Tuning a minibinder against an Aquimonas DUF3293 protein

The target is a DUF3293 domain-containing protein from Aquimonas, or possibly one domain of it: MDDDLRKRFEPLYRATDYVVEDPRLQCRLRIDEPCERLSHWLRLQGYAAAAFITACNPRSEIRTDAENREAMARLRSAVEALGLPALRGLGRAQVGDHHEPSLLVPGLALEAAHALMRRFQQNAFVWFERAAGRARLEWVQPHPDQ

The starting design is an 89-residue minibinder: SPKKLSEAEAREIAEELIEKEGLTRKEFDQIFLFNALRYGDFTPEEQQEVKKAAGTGNLEDQARLIAKMSPEGQAKLVEALRSYVRRKK

In silico complex, binder last:
């Protein structure tokens, strides 16, 4: 993703609530803000980190609900194939009605999150390390040899 | 080379897509937002106007902002809308 396009989209990603709404965990992340509930939950479950990811609207190109449901099913299957839990989440714009189905995936390694999000053509995802205690915006990196 | 759309022409296209082609207002707003940011070559202040117009669903402001885009950017935004409508079927 070129640097100019990052600057144009970053404010939108920062103006989003990243909501976990799963029976196992309910919390809300915001970029660069703490989330004690997630940090505590990760510690109790034995995870060092989690990724908040989506397969919806690749490259921020708006897809239909049917297309996004199919993409999310593929993402959930890929996460389950890694042996990791996939907690139900939602990216919700703070202003307006836009929202995106998402997953919180505890135990996903950062490199694996990048590889997965490259596969699903995503610009960015939210990364949370228990030790840091706050969410950060992670721009999907191109494959090292590309 | 594509012809530049006036504000009135942009509004007419938007109204046709919403009223006759089944595009919801919310869908239009989101496609407008991301494609105006992607192709609009707007200043940072104008990018804030784009975000506000999309968030409020103000079609007059959206049409005005589309009219400020280059003919090439306008064509890409309109094709994104039309492509979405075709895929919805």

The target site includes a helical face bearing Arg8, Phe9, Pro11 and Leu12, and loops spanning Arg59 to Thr64 and Val95 to His98. Every structure and binding outcome here is a computer prediction, not a measurement. Each variant adds replacements to the running best binder, initially the starting design, and is compared with it.

How would binding shift with Leu33Gln, where the binder's second helix rests on target Leu12? It is predicted to weaken. Gln33 still reaches Leu12, but a polar amide is probably a poorer partner for that greasy side chain.

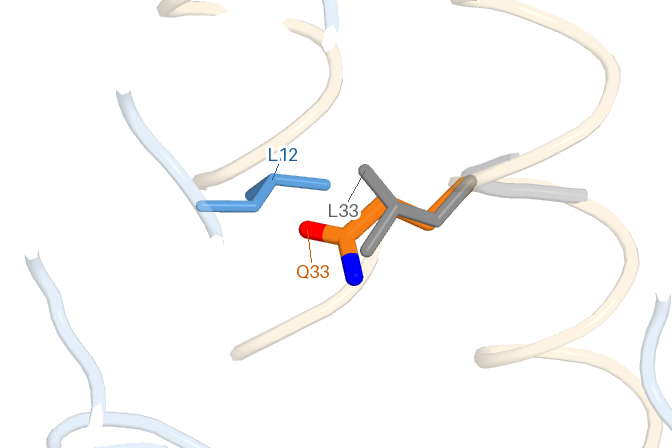
Leu33Gln beside target Leu12, with the old side chain gray, the new one orange and target residues blue. These views use one predicted model apiece and draw its polar contacts as dashes; the text goes by what most predictions agree on, which may be fewer bonds.

Keep or cut Leu33Asn with Gln47Lys, whose old residues touch target Leu12 and graze target Arg8, respectively? Cut, as predicted binding falls sharply and no reliable complex emerges. Lost hydrophobic contact and a positive charge near Arg8 are both plausible causes.

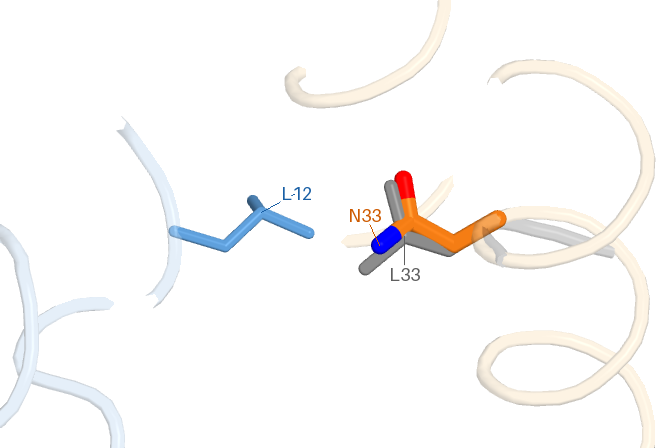
Leu33Asn near target Leu12, overlaid on the earlier design's pose.

How do Ile31Tyr and Arg87Tyr alter recognition? Ile31 leans on target Ile62, while Arg87, in the fifth helix, hydrogen-bonds to the Ile62 backbone and pairs with target Glu67. Predicted recognition is far worse, with no dependable placement. Tyrosine may crowd position 31, and it cannot supply the salt bridge at 87.

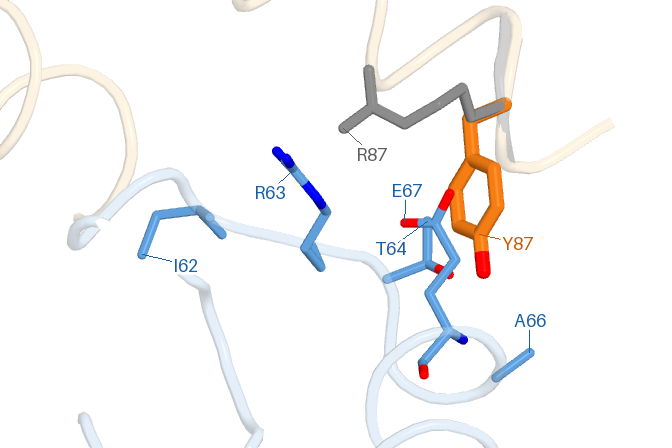
Arg87Tyr near target Ile62, Arg63 and Glu67, overlaid on the earlier design's pose.

What happens with Ile31Val and Phe34Tyr? Both old residues touch target Ile62, and Phe34 also meets target Phe9, Leu12 and Ser60. Binding is expected to weaken. Those contacts survive, and Tyr34 adds a hydrogen bond to target His98, so the contacts alone do not explain the decline.

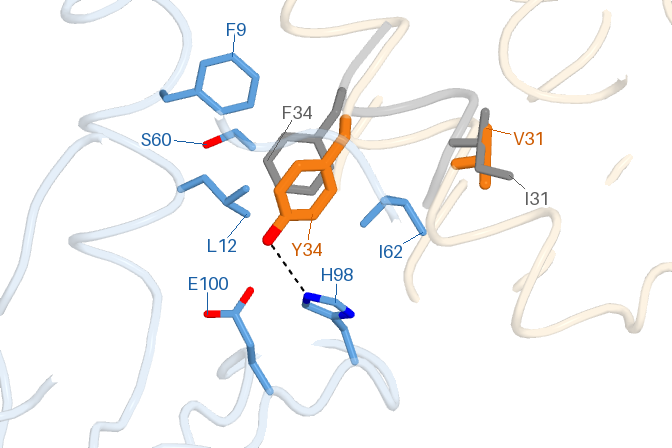
Ile31Val and Phe34Tyr among target Phe9, Leu12, Ser60, Ile62 and His98.

Are Arg38Trp and Gly55Tyr worth keeping? Arg38 touches target Leu5 and Phe9 and hydrogen-bonds to Arg8 and the backbone of Arg59 and Ser60, while Gly55 skims target Gly96. No, predicted binding is much poorer and the pose uncertain. Tryptophan probably cannot reproduce arginine's bonds to the loop, and tyrosine may not fit where glycine sat.

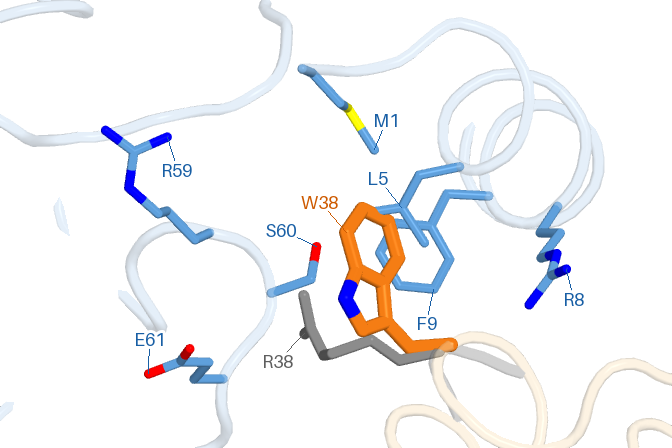
Arg38Trp near target Arg8, Phe9, Arg59 and Ser60, overlaid on the earlier design's pose.

How does recognition change with Arg87Lys and Lys88Thr, where the old residues engage target Ile62 and Glu67, and Thr64, respectively? It worsens greatly in the prediction, and the binder sits differently. Lys87 now meets target Arg74 and Ser77, and Thr88 meets target Arg119 and Phe120. The original pair may help locate the binder in a way that positive charge at 87 alone cannot.

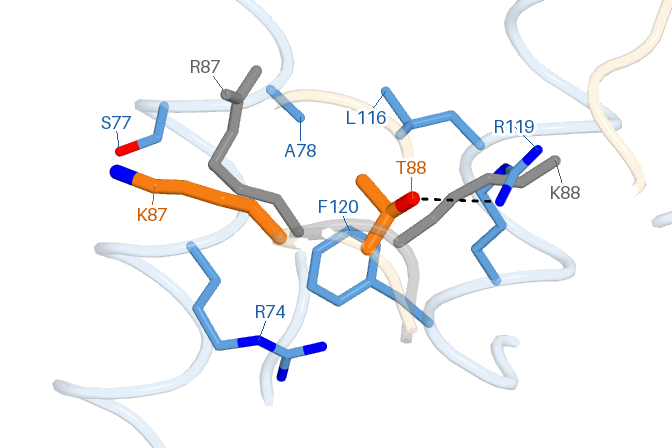
Arg87Lys and Lys88Thr near target Arg74, Ser77, Arg119 and Phe120, with the old binder overlaid on the new pose.

How would binding respond to Phe34Gln and Gly55Glu, which replace the ring between target Leu12 and Ile62 and the glycine near target Gly96? It would likely weaken greatly, as the model cannot settle on a complex. Either polar replacement could be costly if buried.

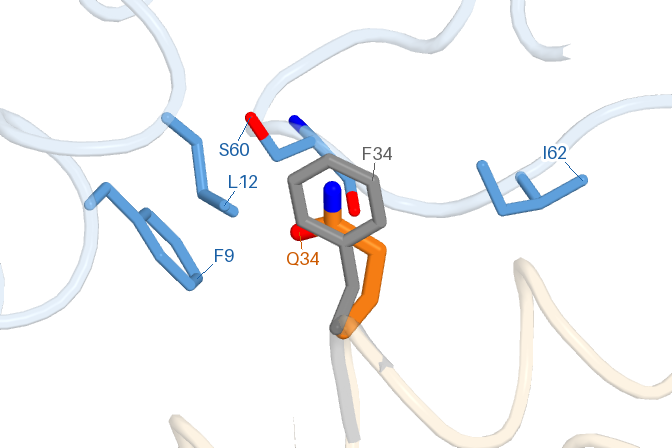
Phe34Gln near target Phe9, Leu12, Ser60 and Ile62, overlaid on the earlier design's pose.

What is the call on Phe34Tyr with Arg87His, two positions that contact target Ile62? Cut, since predicted binding drops steeply and no trustworthy pose remains. Tyr34 has kept its contacts before, which casts suspicion on the shorter, mostly neutral His87 without isolating it.

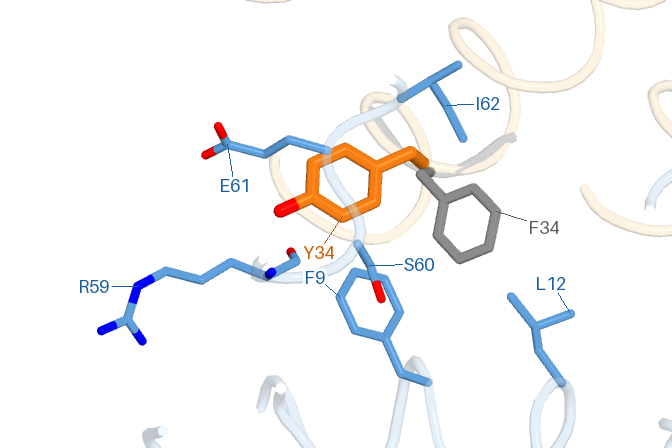
Phe34Tyr near target Phe9, Leu12, Ser60 and Ile62, overlaid on the earlier design's pose.

How is recognition affected by Phe34Tyr with Arg38Lys, where both old residues touch target Phe9 and Ser60? It is predicted to worsen. Lys38 keeps Arg8, Phe9 and Arg59 on the target but loses Leu5 and the Ser60 hydrogen bond, although binder Lys26 gains a salt bridge to target Asp97. Arginine's branched tip may bridge the loop backbone better than lysine's amine.

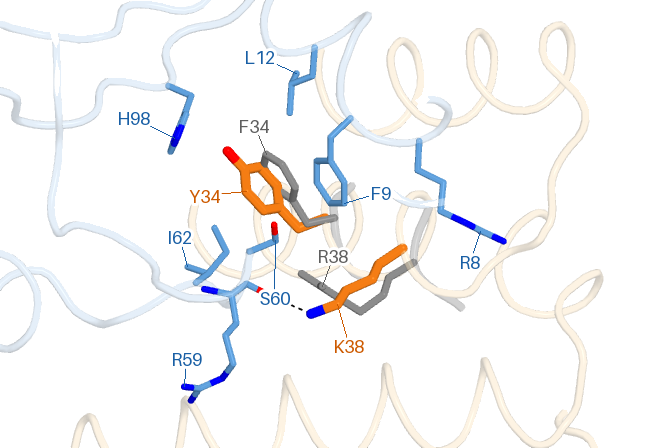
Arg38Lys and Phe34Tyr among target Arg8, Phe9, Arg59, Ser60 and Ile62.

How would binding shift with Leu37Phe? Leu37 touches target Phe9 and Leu12, and its backbone hydrogen-bonds to target Arg8. Binding is predicted to strengthen, making this variant the running best. Phe37 lies against target Pro11 and Leu12, binder Gly40 now supplies a backbone bond to Arg8, and Arg38 lets go of Leu5. A flat aromatic ring probably suits the proline surface.

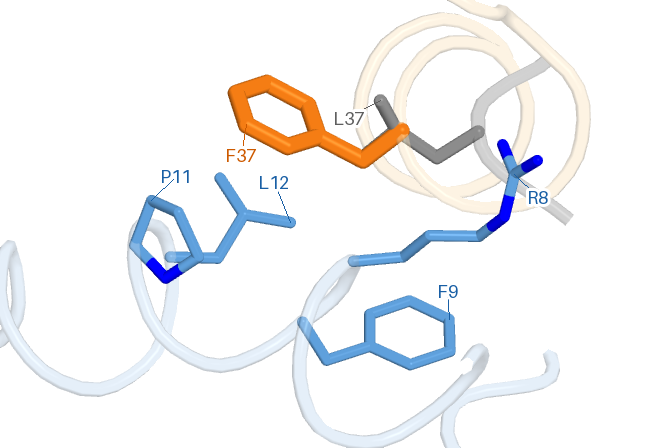
Leu37Phe beside target Arg8, Phe9, Pro11 and Leu12.

Keep or cut Gln30Leu with Phe34Tyr? Gln30 touches target Ile62 and hydrogen-bonds to His98, while Phe34 now meets target Phe9, Leu12, Ser60, Ile62 and His98. Keep, as predicted binding improves, and both join Phe37 in the running best. Leu30 retains Ile62 and His98 without the hydrogen bond, and Tyr34 retains Leu12, Ser60 and Ile62. Leucine may cover Ile62 better, but neither replacement can be credited alone.

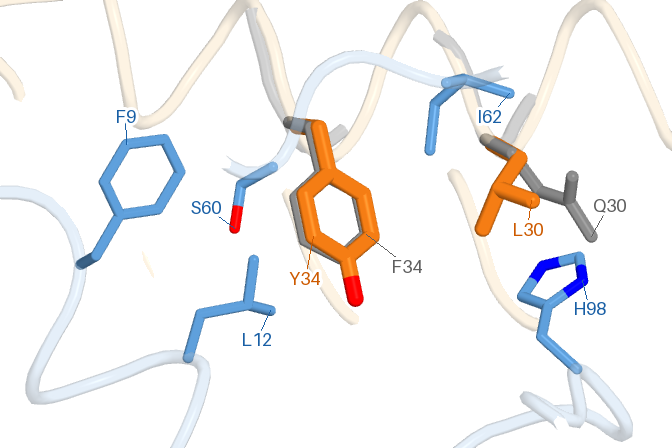
Gln30Leu and Phe34Tyr among target Leu12, Ser60, Ile62 and His98.

How do Phe37Leu and Ala63Leu alter recognition? Phe37 covers target Pro11 and Leu12, while binder Ala63, in the fourth helix, has no lasting target contact. Predicted recognition is far worse. Leu37 keeps only Leu12, and although Tyr34 regains target Phe9, binder Gly40, Gln47 and Lys51 lose target Arg8, Pro11 and Ala15, respectively. That fits a role for the ring, though Leu63 could also disturb the fold.

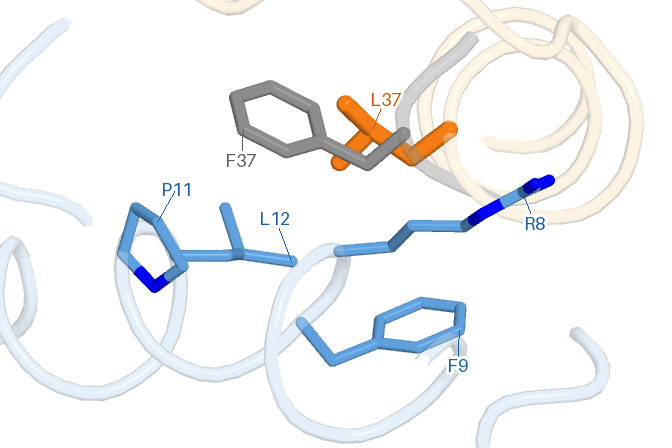
Phe37Leu beside target Arg8, Phe9, Pro11 and Leu12.

What would Gln47Ile do, at a third-helix position now touching target Pro11? It would likely weaken binding. Ile47 makes no persistent target contact, and the bond from Gly40 to target Arg8 disappears. Glutamine's longer reach may matter more here than hydrophobicity.

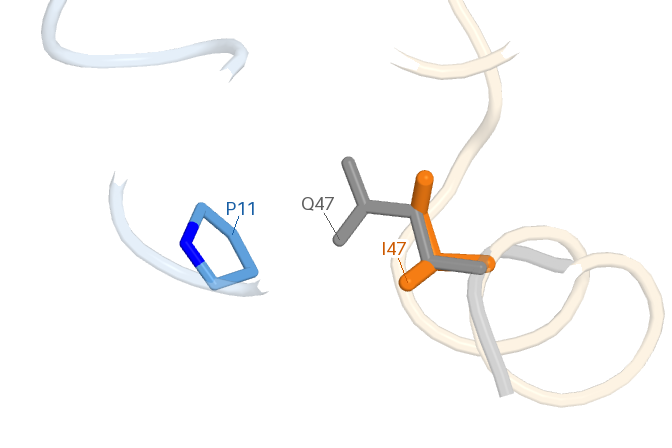
Gln47Ile near target Pro11.

What is the call on Ala75Gln, at a fifth-helix position with no regular target contact? It is a toss-up, as predicted binding is about level, and the running best stands. Lys26 picks up a salt bridge to target Asp97, but Gln75 stays clear of the target, which probably explains the indifference.

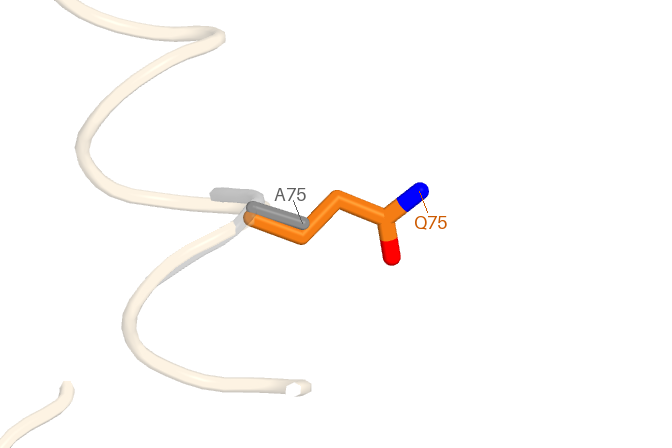
Ala75Gln, with no target residue near enough to draw.

How does recognition respond to Tyr34Val, which replaces the ring against target Leu12, Ser60 and Ile62? The prediction is that it worsens. Val34 keeps Ser60 and Ile62 but trades Leu12 for Phe9, and Gln47 loses target Pro11. Valine seems too small to span the gap from helix to loop.

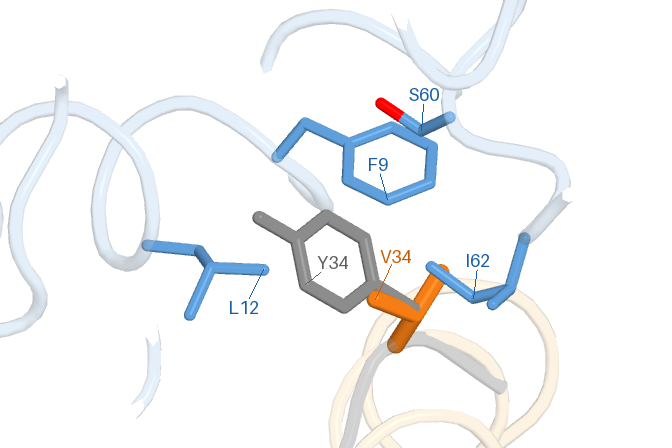
Tyr34Val among target Phe9, Leu12, Ser60 and Ile62.

How would binding shift with Leu33Phe and Ala54Leu? Leu33 rests on target Leu12, and the Ala54 backbone hydrogen-bonds to target His98. It is predicted to weaken greatly. Phe33 keeps Leu12, but Leu54 swaps that bond for contact with target Val95, and Gly40, Gln47 and Lys51 lose their target partners. Extra bulk at either position may push the surfaces apart.

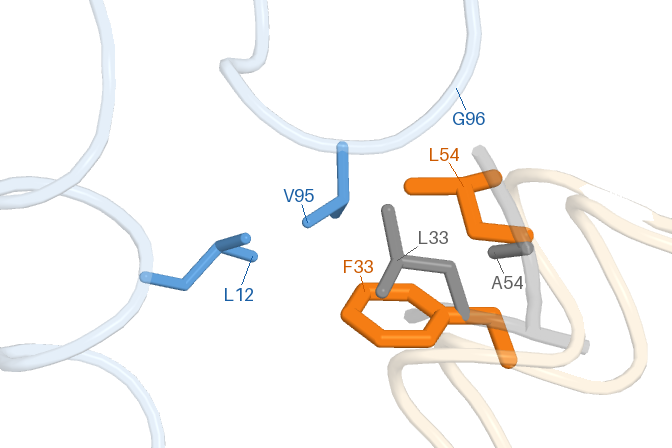
Leu33Phe and Ala54Leu near target Leu12, Val95 and Gly96.

Keep or cut Phe37Asp, at the ring covering target Pro11 and Leu12? Cut, because predicted binding is far poorer, with no convincing placement. A short, charged side chain is probably a bad match for this nonpolar patch, even with target Arg8 nearby.

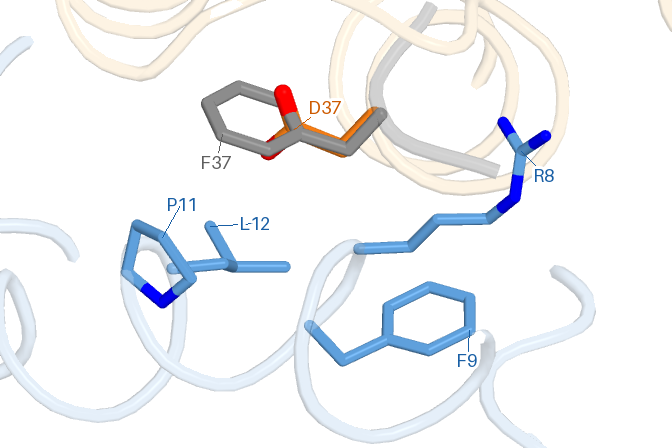
Phe37Asp near target Arg8, Phe9, Pro11 and Leu12, overlaid on the earlier design's pose.

How does Leu33Gln alter recognition in the current running best, where Leu33 still meets target Leu12? Predicted recognition worsens sharply. Gln33 keeps that contact and Lys51 also reaches Leu12, but Gln47 loses target Pro11. As before, touching Leu12 with a polar group seems no substitute for leucine.

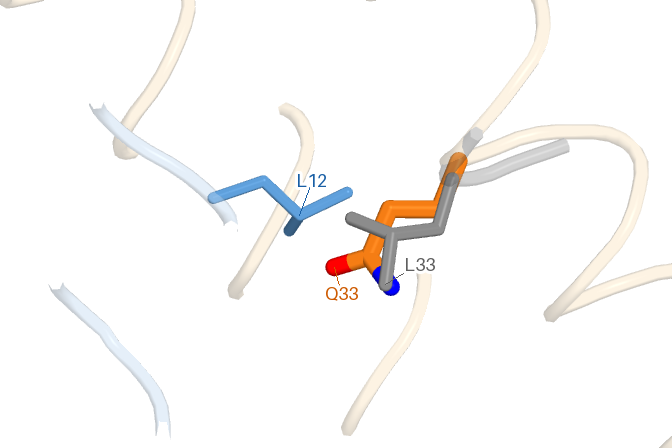
Leu33Gln beside target Leu12.

The best design overall carries Gln30Leu, Phe34Tyr and Leu37Phe. It has a confidently modelled interface and is predicted to bind far better than the start.

Its sequence is: SPKKLSEAEAREIAEELIEKEGLTRKEFDLIFLYNAFRYGDFTPEEQQEVKKAAGTGNLEDQARLIAKMSPEGQAKLVEALRSYVRRKK

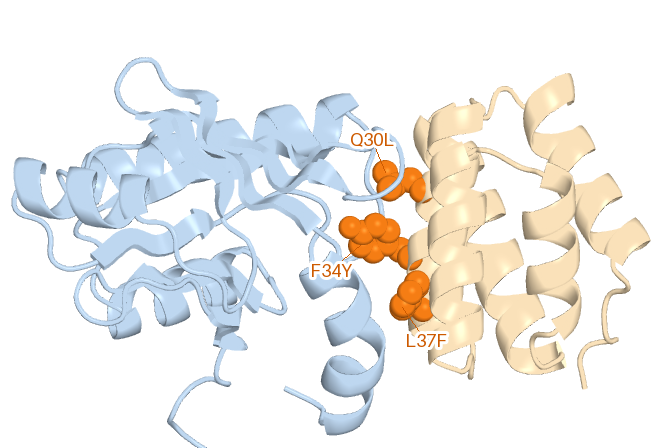
The final complex, with the target pale blue, the binder pale orange and side chains that differ from the start as orange spheres.

For this target, the predictions favor a largely hydrophobic face on the binder's second helix. Phe37 covers target Pro11 and Leu12, Leu33 also meets Leu12, and Leu30 and Ile31 lie against target Ile62. Position 34 appears to need a ring spanning Leu12 and Ile62, though tyrosine features in an improvement only alongside Leu30, with Phe37 already present.

Around that core, the predictions favor keeping the polar contacts: Arg38 to the backbone of target Arg59 and Ser60, Arg87 to the backbone of target Ile62, and Gly40 and Asp41 to target Arg8. Gln47 reaches target Pro11, while the untested Tyr84 rests on the target loop from Ile62 to Thr64. The predictions argue against polar side chains at 33 and 37, valine at 34 and isoleucine at 47. Replacing either arginine or enlarging Ala54 or Gly55 also looks risky, though that evidence comes only from paired replacements.